The target is uL13, a protein of the large ribosomal subunit, here from an archaeon. The binding site spans several helices, a short stretch of strand and nearby loops, mixing lysines and arginines with nonpolar side chains and exposed backbone.

Target sequence: MMIVDAEDAIVGRLATDVAKLLLNGETVNVVNAEKGVLSGEPSKTIEKYKNRRNQKDKANPTHSPYLSRRPDLLVKRIIRGMLPFKSPRGMIAFKKLKVYMGVPPTLSLTKKEKLGFKKKDALHSRYITVADLCSRLGYDG

The starting binder is a helical miniprotein of 94 residues: GDEEEELYERAAIDPEAYARWIVGFDDVVLDGDLNKEEQINVMRMWVDVVGDKEFMKKTLKAMLKVLDEYEKNYPDFAKRQKEVAKKVLKELEQ

Computed backbone of the complex, before any changes:
């Protein structure tokens, strides 16, 4: 079992590393999901997520997947995107993933893994936290 | 909950549905965080893990069609993601 801290992590890069761990048979718990960041101009990122969420295919609902407003579910969905669901390997790997806002009490004393993904301090661009993005999408929590 | 969503997605998986899932969510998410070469490498990983070359060829071709729908409102996104998909598709066709 591995615990990966999303605080200040560039979420897309964290997601590729976590996906590789899951595909290698590891059980991964991602904590502080709301404290991860998405690089790029915040207003453009907010607009992209709002527009993608509203682009449902009414004739084919399976072609227009729901975009969650909860920080933990959004990060979980991003990681799931790295795992091809056509393959049983991808489905099995995804079931080994748990994502949390904050650090659950049962995990508070467990040592967090140090992965090599870049964090927000390596960015030369602006960014938005997952928490702020989800708030702008309508999350009240 | 999560298990019902997974079953729904498994039942709906075909090249066109998978392509819309990739373009409409995964590509949007990664557009800011990864450069073009990193996105190509993610796509290569998907091809490898799926292990079905013909399914992935069909998926990539469907992605190009889905990206045509995005071109009017998101021209830079559509252009970049078409380049990623075309690169990997060309590799599979060799």
């Amino acid at each position: 079992m591995m615990i990966v801290d999303a605080e200040d992590a560039i979420v897309g890069r964290l997601a590729t590393d976590v996906a590789k761990l899951l595909l290698n048979g590891e059980t991964v718990n991602v904590v502080n999901a709301e404290k991860g960041v998405l690089s790029g101009e915040p207003s453009k990122t907010i607009e992209k997520y709002k527009n993608r969420r509203n682009q449902k295919d009414k004739a084919n609902p399976t072609h227009s997947p729901y975009l969650s407003r909860r920080p933990d579910l959004l990060v979980k969905r991003i990681i799931r995107g790295m795992l091809p669901f056509k393959s049983p390997r991808g489905m099995i790997a995804f079931k080994k993933l748990k994502v949390y806002m904050g650090v659950p009490p049962t995990l508070s004393l467990t040592k967090k893994e140090k992965l090599g993904f870049k964090k927000k301090d390596a960015l030369h661009s602006r960014y938005i936290t997952v928490a702020d993005l989800c708030s702008r999408l309508g999350y009240d929590g | 909950g999560d298990e019902e969503e997974e079953l729904y997605e498994r039942a709906a998986i075909d090249p066109e549905a998978y392509a819309r899932w990739i373009v409409g969510f995964d590509d949007v998410v990664l557009d800011g965080d990864l450069n073009k070469e990193e996105q190509i490498n993610v796509m290569r990983m998907w091809v490898d893990v799926v292990g079905d070359k013909e399914f992935m060829k069909k998926t990539l071709k469907a992605m190009l069609k889905v990206l045509d729908e995005y071109e009017k409102n998101y021209p830079d996104f559509a252009k970049r993601q078409k380049e990623v998909a075309k690169k990997v598709l060309k590799e599979l066709e060799q």

All structures and binding outcomes here are computed, and none has been measured. Each round alters the current lead, the best design so far, and is judged against it.

The first round changes binder Asp33 to Glu, and the modelled interface is far less stable. From a binder loop, Asp33 hydrogen-bonds to the backbone of target Gly12 and to both the backbone and side chain of Ser39. Glutamate yields no reliable pose. It keeps the charge, so its extra methylene probably overshoots a closely fitted site.

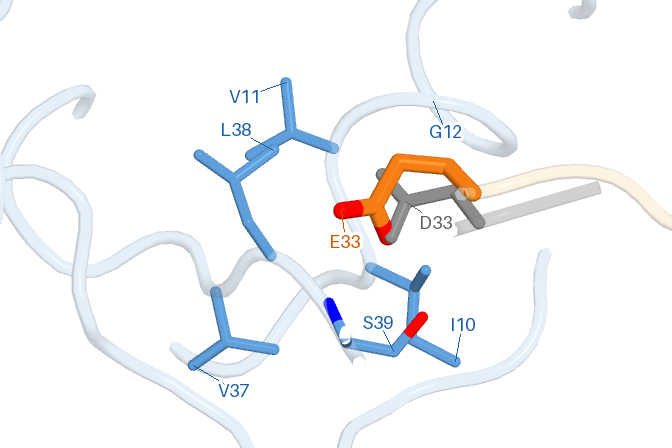
Asp33 to Glu, overlaid on the earlier pose near target Gly12 and Ser39, with the old side chain gray, the new orange and target residues blue. These views use one predicted model apiece and draw its polar contacts as dashes; the discussion ignores those that don't recur across predictions.

Next comes Trp21 to Phe in the binder's second helix, which the model estimates boosts binding. Tryptophan lies against target Pro65 and Arg77, whereas phenylalanine meets Gly81 and Phe85. The binder shifts, bringing its Phe25 against target Gly81 and Met82, so the smaller ring may allow better seating. This variant becomes the current lead.

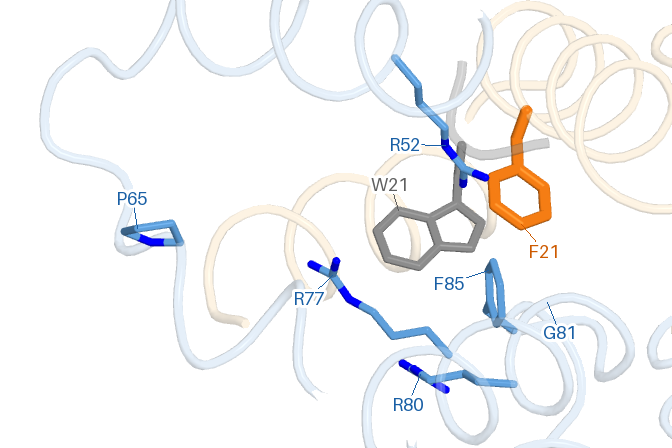
Trp21 to Phe, with target Pro65, Arg77, Gly81 and Phe85.

Once binder Asp27 to Leu and Asp48 to Glu are introduced together, the predicted interaction strengthens. Leu27 rests against target Lys48 without the salt bridge that aspartate makes, and Glu48 gives up a salt bridge to target Arg89. Leucine suits the nonpolar stem of a lysine, but the contacts do not explain the gain, and neither substitution can be credited alone. Both are carried forward.

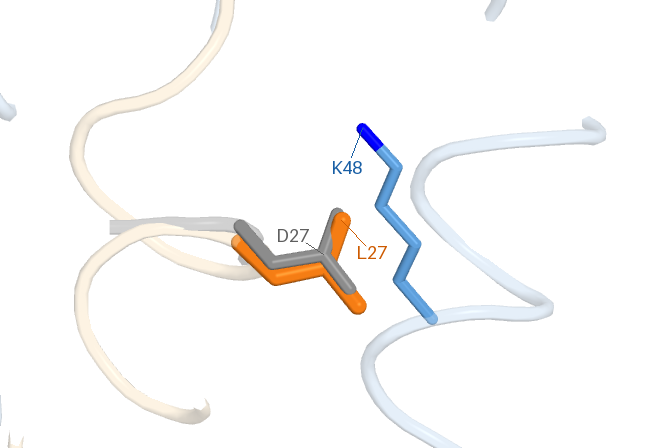
Asp27 to Leu, beside target Lys48.

With binder Leu27 changed to Ile, predicted affinity decreases. Isoleucine shows a backbone hydrogen bond to target Lys48 in place of leucine's packing, and binder Asp31 loses its salt bridge to that lysine. Branching close to the backbone may suit this helical position poorly. Leucine stays.

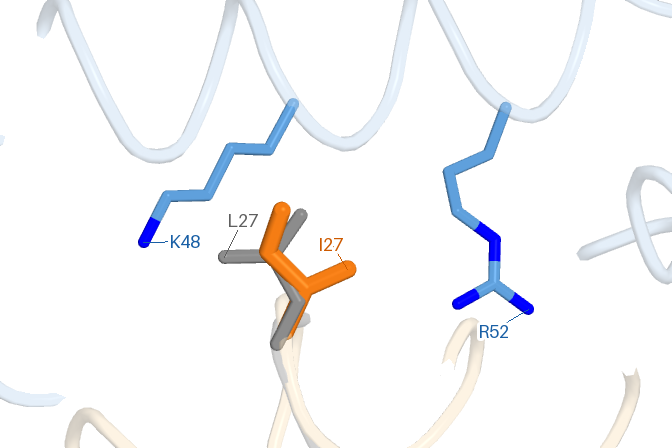
Leu27 to Ile, with target Lys48 and Arg52.

Changing Glu38 to Asp in the binder's third helix makes little difference to predicted complex formation. Either acid forms a salt bridge with target Arg13, whose flexible side chain can presumably accommodate both lengths. The current lead is unchanged.

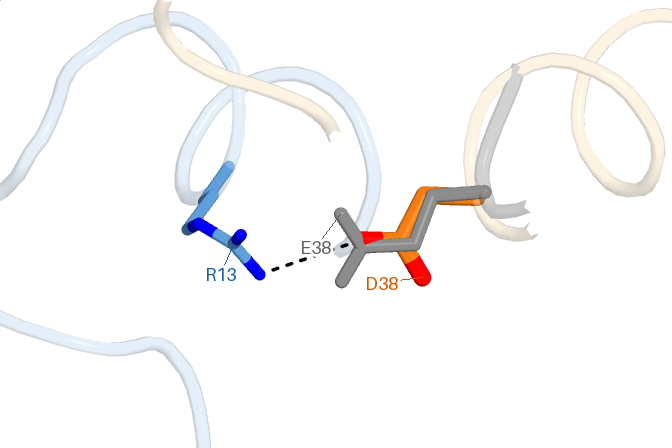
Glu38 to Asp, beside target Arg13.

After Leu7 to Val in the binder's first helix, the modelled interface is about as stable as before. Leucine touches target Pro61 and valine touches Pro65, apparently an even trade of nonpolar contacts. The substitution is not kept.

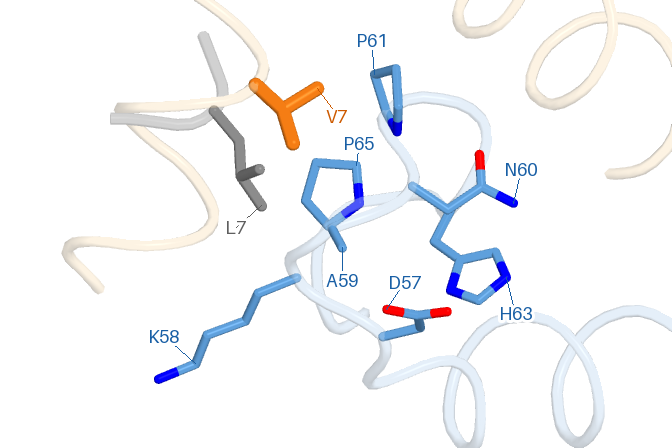
Leu7 to Val, near target Pro61 and Pro65.

The model estimates that Trp46 to Phe, in the binder's third helix, greatly diminishes binding. Both rings lie against target Met82 and Pro84, but only tryptophan has a ring NH to donate a hydrogen bond to the Met82 backbone. Losing that bond is the likely cost, and tryptophan is retained.

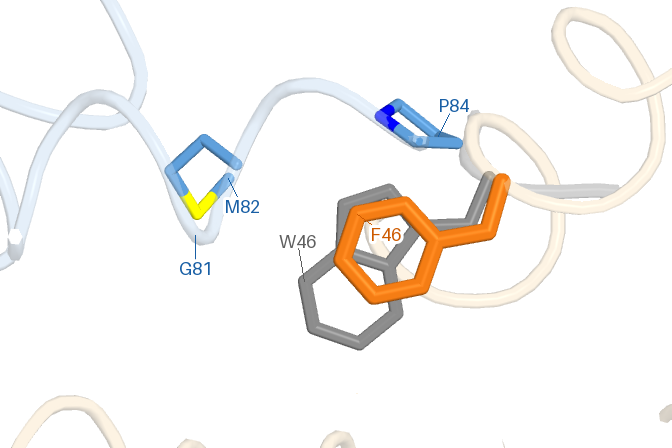
Trp46 to Phe, with target Gly81, Met82 and Pro84.

When binder Ala12 to Arg is paired with Gly32 to Phe, the computed interaction weakens. Arg12 keeps alanine's contact with target Phe85 and adds hydrogen bonds there and at Lys86, while Phe32 reaches target Lys48. However, binder Asp33 loses its backbone hydrogen bond to target Ser39, and binder Asp52 leaves target Lys86. Replacing glycine may strain the loop, although either substitution could be responsible. Both are discarded.

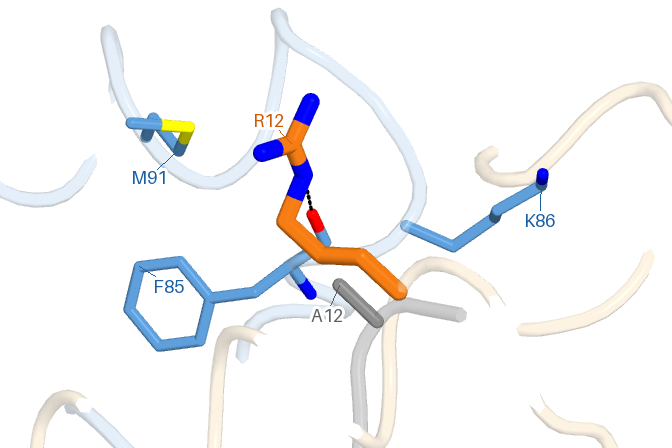
Ala12 to Arg, near target Phe85 and Lys86.

With binder Glu5 to Asp and Asp33 to His, affinity is expected to fall sharply. Position 5 keeps its salt bridge to target Arg80. His33 still bonds to target Ser39 but loses the hydrogen bond to Gly12 and the contact with Ile10. This makes histidine the likelier cause, though it is not tested alone. Neither substitution is adopted.

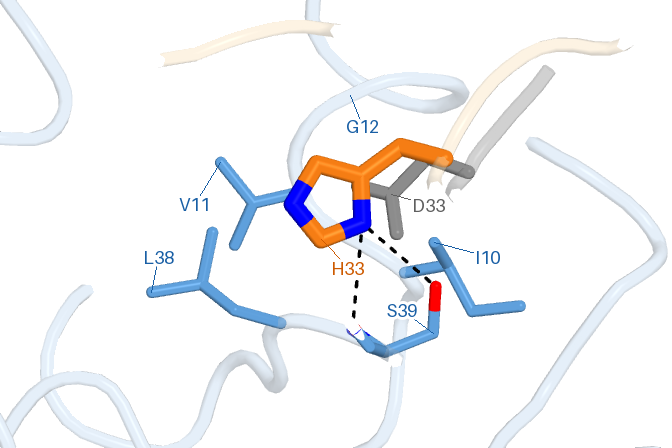
Asp33 to His, with target Ile10, Gly12 and Ser39.

Combining binder Glu4 to Gln with Tyr18 to Leu leaves predicted complex formation much the same. Gln4 lies against target Arg52 instead of pairing with Arg77, but binder Asp2 and Glu5 take up salt bridges to Arg77 and may compensate. Tyr18 only grazes target Pro84, so little seems lost when leucine makes no lasting contact. The current lead stands.

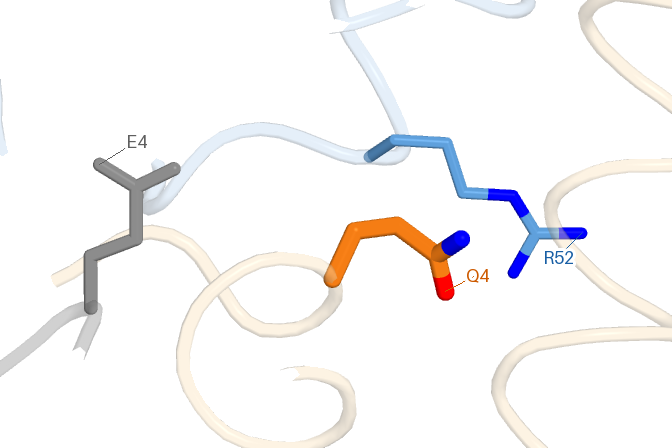
Glu4 to Gln near target Arg52, with the earlier binder overlaid on the new pose.

The modelled interface after binder Leu27 to Val is less stable. Like isoleucine, valine shows a backbone hydrogen bond to target Lys48 but lacks leucine's packing. Both branch at the beta carbon, which supports the inference that shape matters here as well as hydrophobicity. Leucine remains.

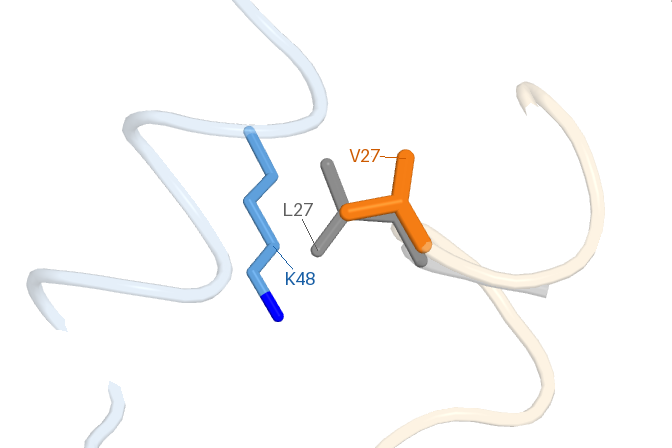
Leu27 to Val, beside target Lys48.

Binder Ala12 to Lys together with Phe25 to Met is estimated to reduce binding greatly. Lys12 touches target Phe85, as alanine does. Met25 keeps target Gly81 and Met82 but loses Ile78, and binder Val42 parts from Met82. A flexible chain may cover this patch less well than a flat ring, but the lysine could also contribute. The pair is dropped.

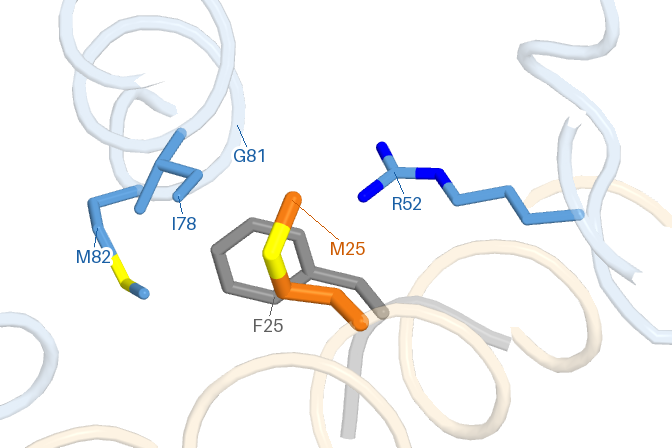
Phe25 to Met, with target Ile78, Gly81 and Met82.

Once Phe55 to Trp is introduced in the binder's fourth helix, the predicted interaction strengthens. Both rings lie against target Lys86, and the broader indole plausibly covers more of its side chain. Binder Tyr18 also settles against target Pro84. This design becomes the current lead.

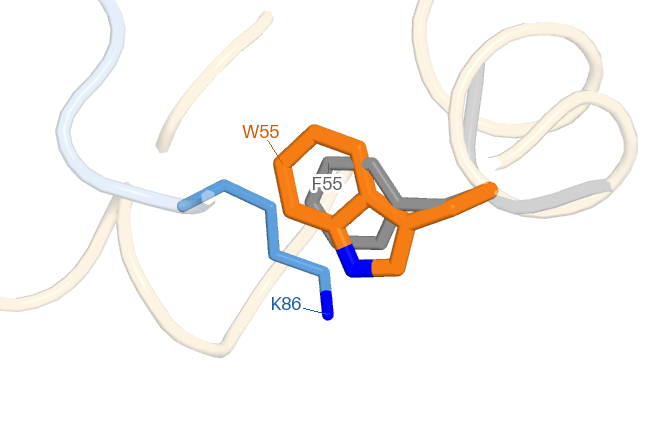
Phe55 to Trp, beside target Lys86.

With binder Ala11 changed to Leu, predicted affinity stays about the same. Alanine only brushes target Lys86, whereas leucine reaches Pro61 and Phe85, and binder Arg10 meets target Ala59. The loss of the salt bridge between binder Glu5 and target Arg80 may offset these additions. Alanine is kept.

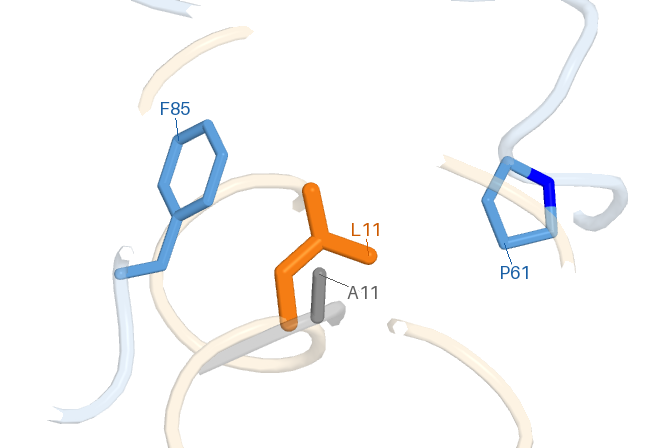
Ala11 to Leu, with target Pro61 and Phe85.

Changing binder Asp33 to Phe brings a large loss in predicted complex formation. The ring lies among target Val11, Leu38, Tyr49 and Ile78, but the hydrogen bonds at this position vanish. The binder shifts, pulling its Phe21 off target Gly81 and its Phe25 off Ile78. New nonpolar contacts seem unable to replace a compact polar anchor, and aspartate stays.

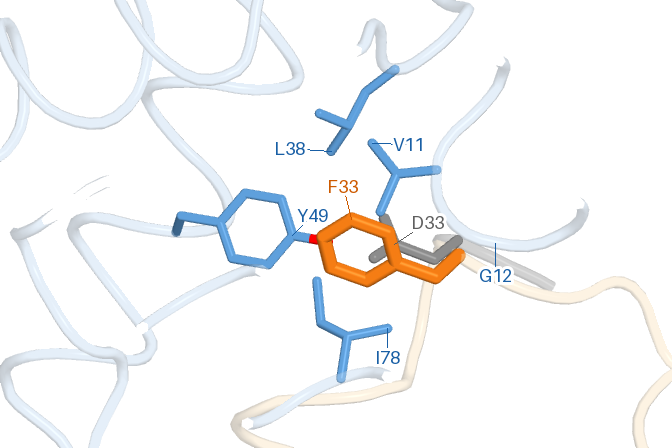
Asp33 to Phe near target Val11, Leu38, Tyr49 and Ile78, with the earlier binder overlaid on the new pose.

After binder Phe25 to Tyr, the modelled interface is far less stable. The ring leaves target Ile78, Gly81 and Met82 for Arg52, Pro65 and Arg77. As the pose shifts, binder Tyr8, Tyr18 and Phe21 lose contacts too. The added hydroxyl probably cannot be accommodated in the snug, nonpolar site. Phenylalanine is retained.

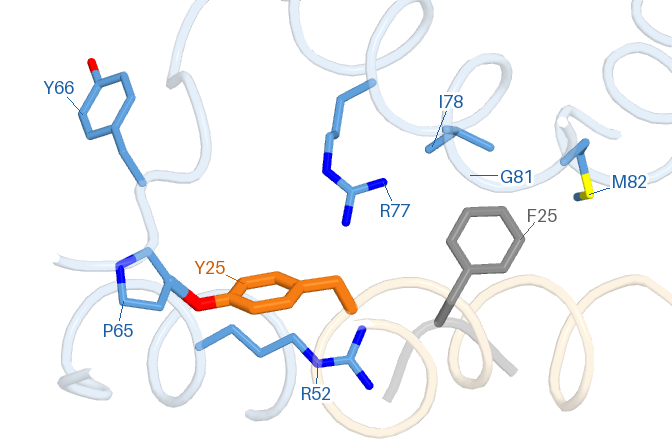
Phe25 to Tyr, with target Arg52, Pro65, Arg77, Ile78, Gly81 and Met82.

The best design overall carries Trp21 to Phe, Asp27 to Leu, Asp48 to Glu and Phe55 to Trp. It is predicted to bind far better than the starting binder, with a confidently modelled interface.

Final sequence: GDEEEELYERAAIDPEAYARFIVGFDLVVLDGDLNKEEQINVMRMWVEVVGDKEWMKKTLKAMLKVLDEYEKNYPDFAKRQKEVAKKVLKELEQ

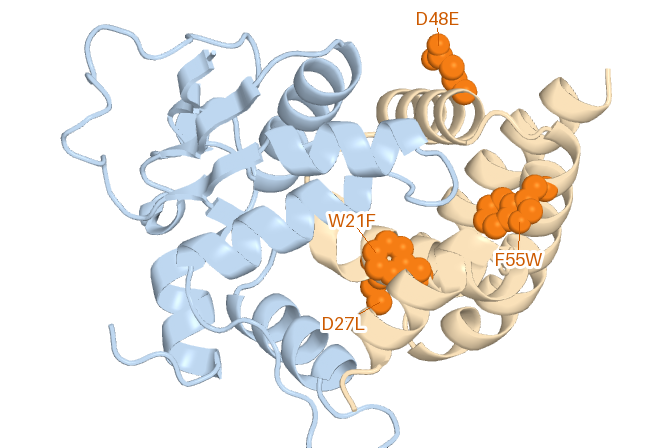
The final complex, with the target pale blue, the binder pale orange and the substituted side chains as orange spheres.

Against this target, the predictions favor a short polar anchor beside a well-fitted aromatic core. Binder Asp33 supplies the anchor at target Gly12 and Ser39. The core calls for Phe25 against target Ile78, Gly81 and Met82, Phe21 against Gly81, and Trp46 hydrogen-bonded to the Met82 backbone. Further out, the predictions favor Leu27 along target Lys48 and Trp55 along Lys86. Binder acids pair with target Arg13, Arg77 and Arg80, with some apparent freedom in length or placement.

The predictions argue against a longer or bulkier residue at binder position 33, a hydroxyl on the ring at 25, loss of the ring NH at 46, and beta-branching at 27. Long basic residues at 12, phenylalanine at 32 and methionine at 25 are also suspect, though each appears only in a paired substitution.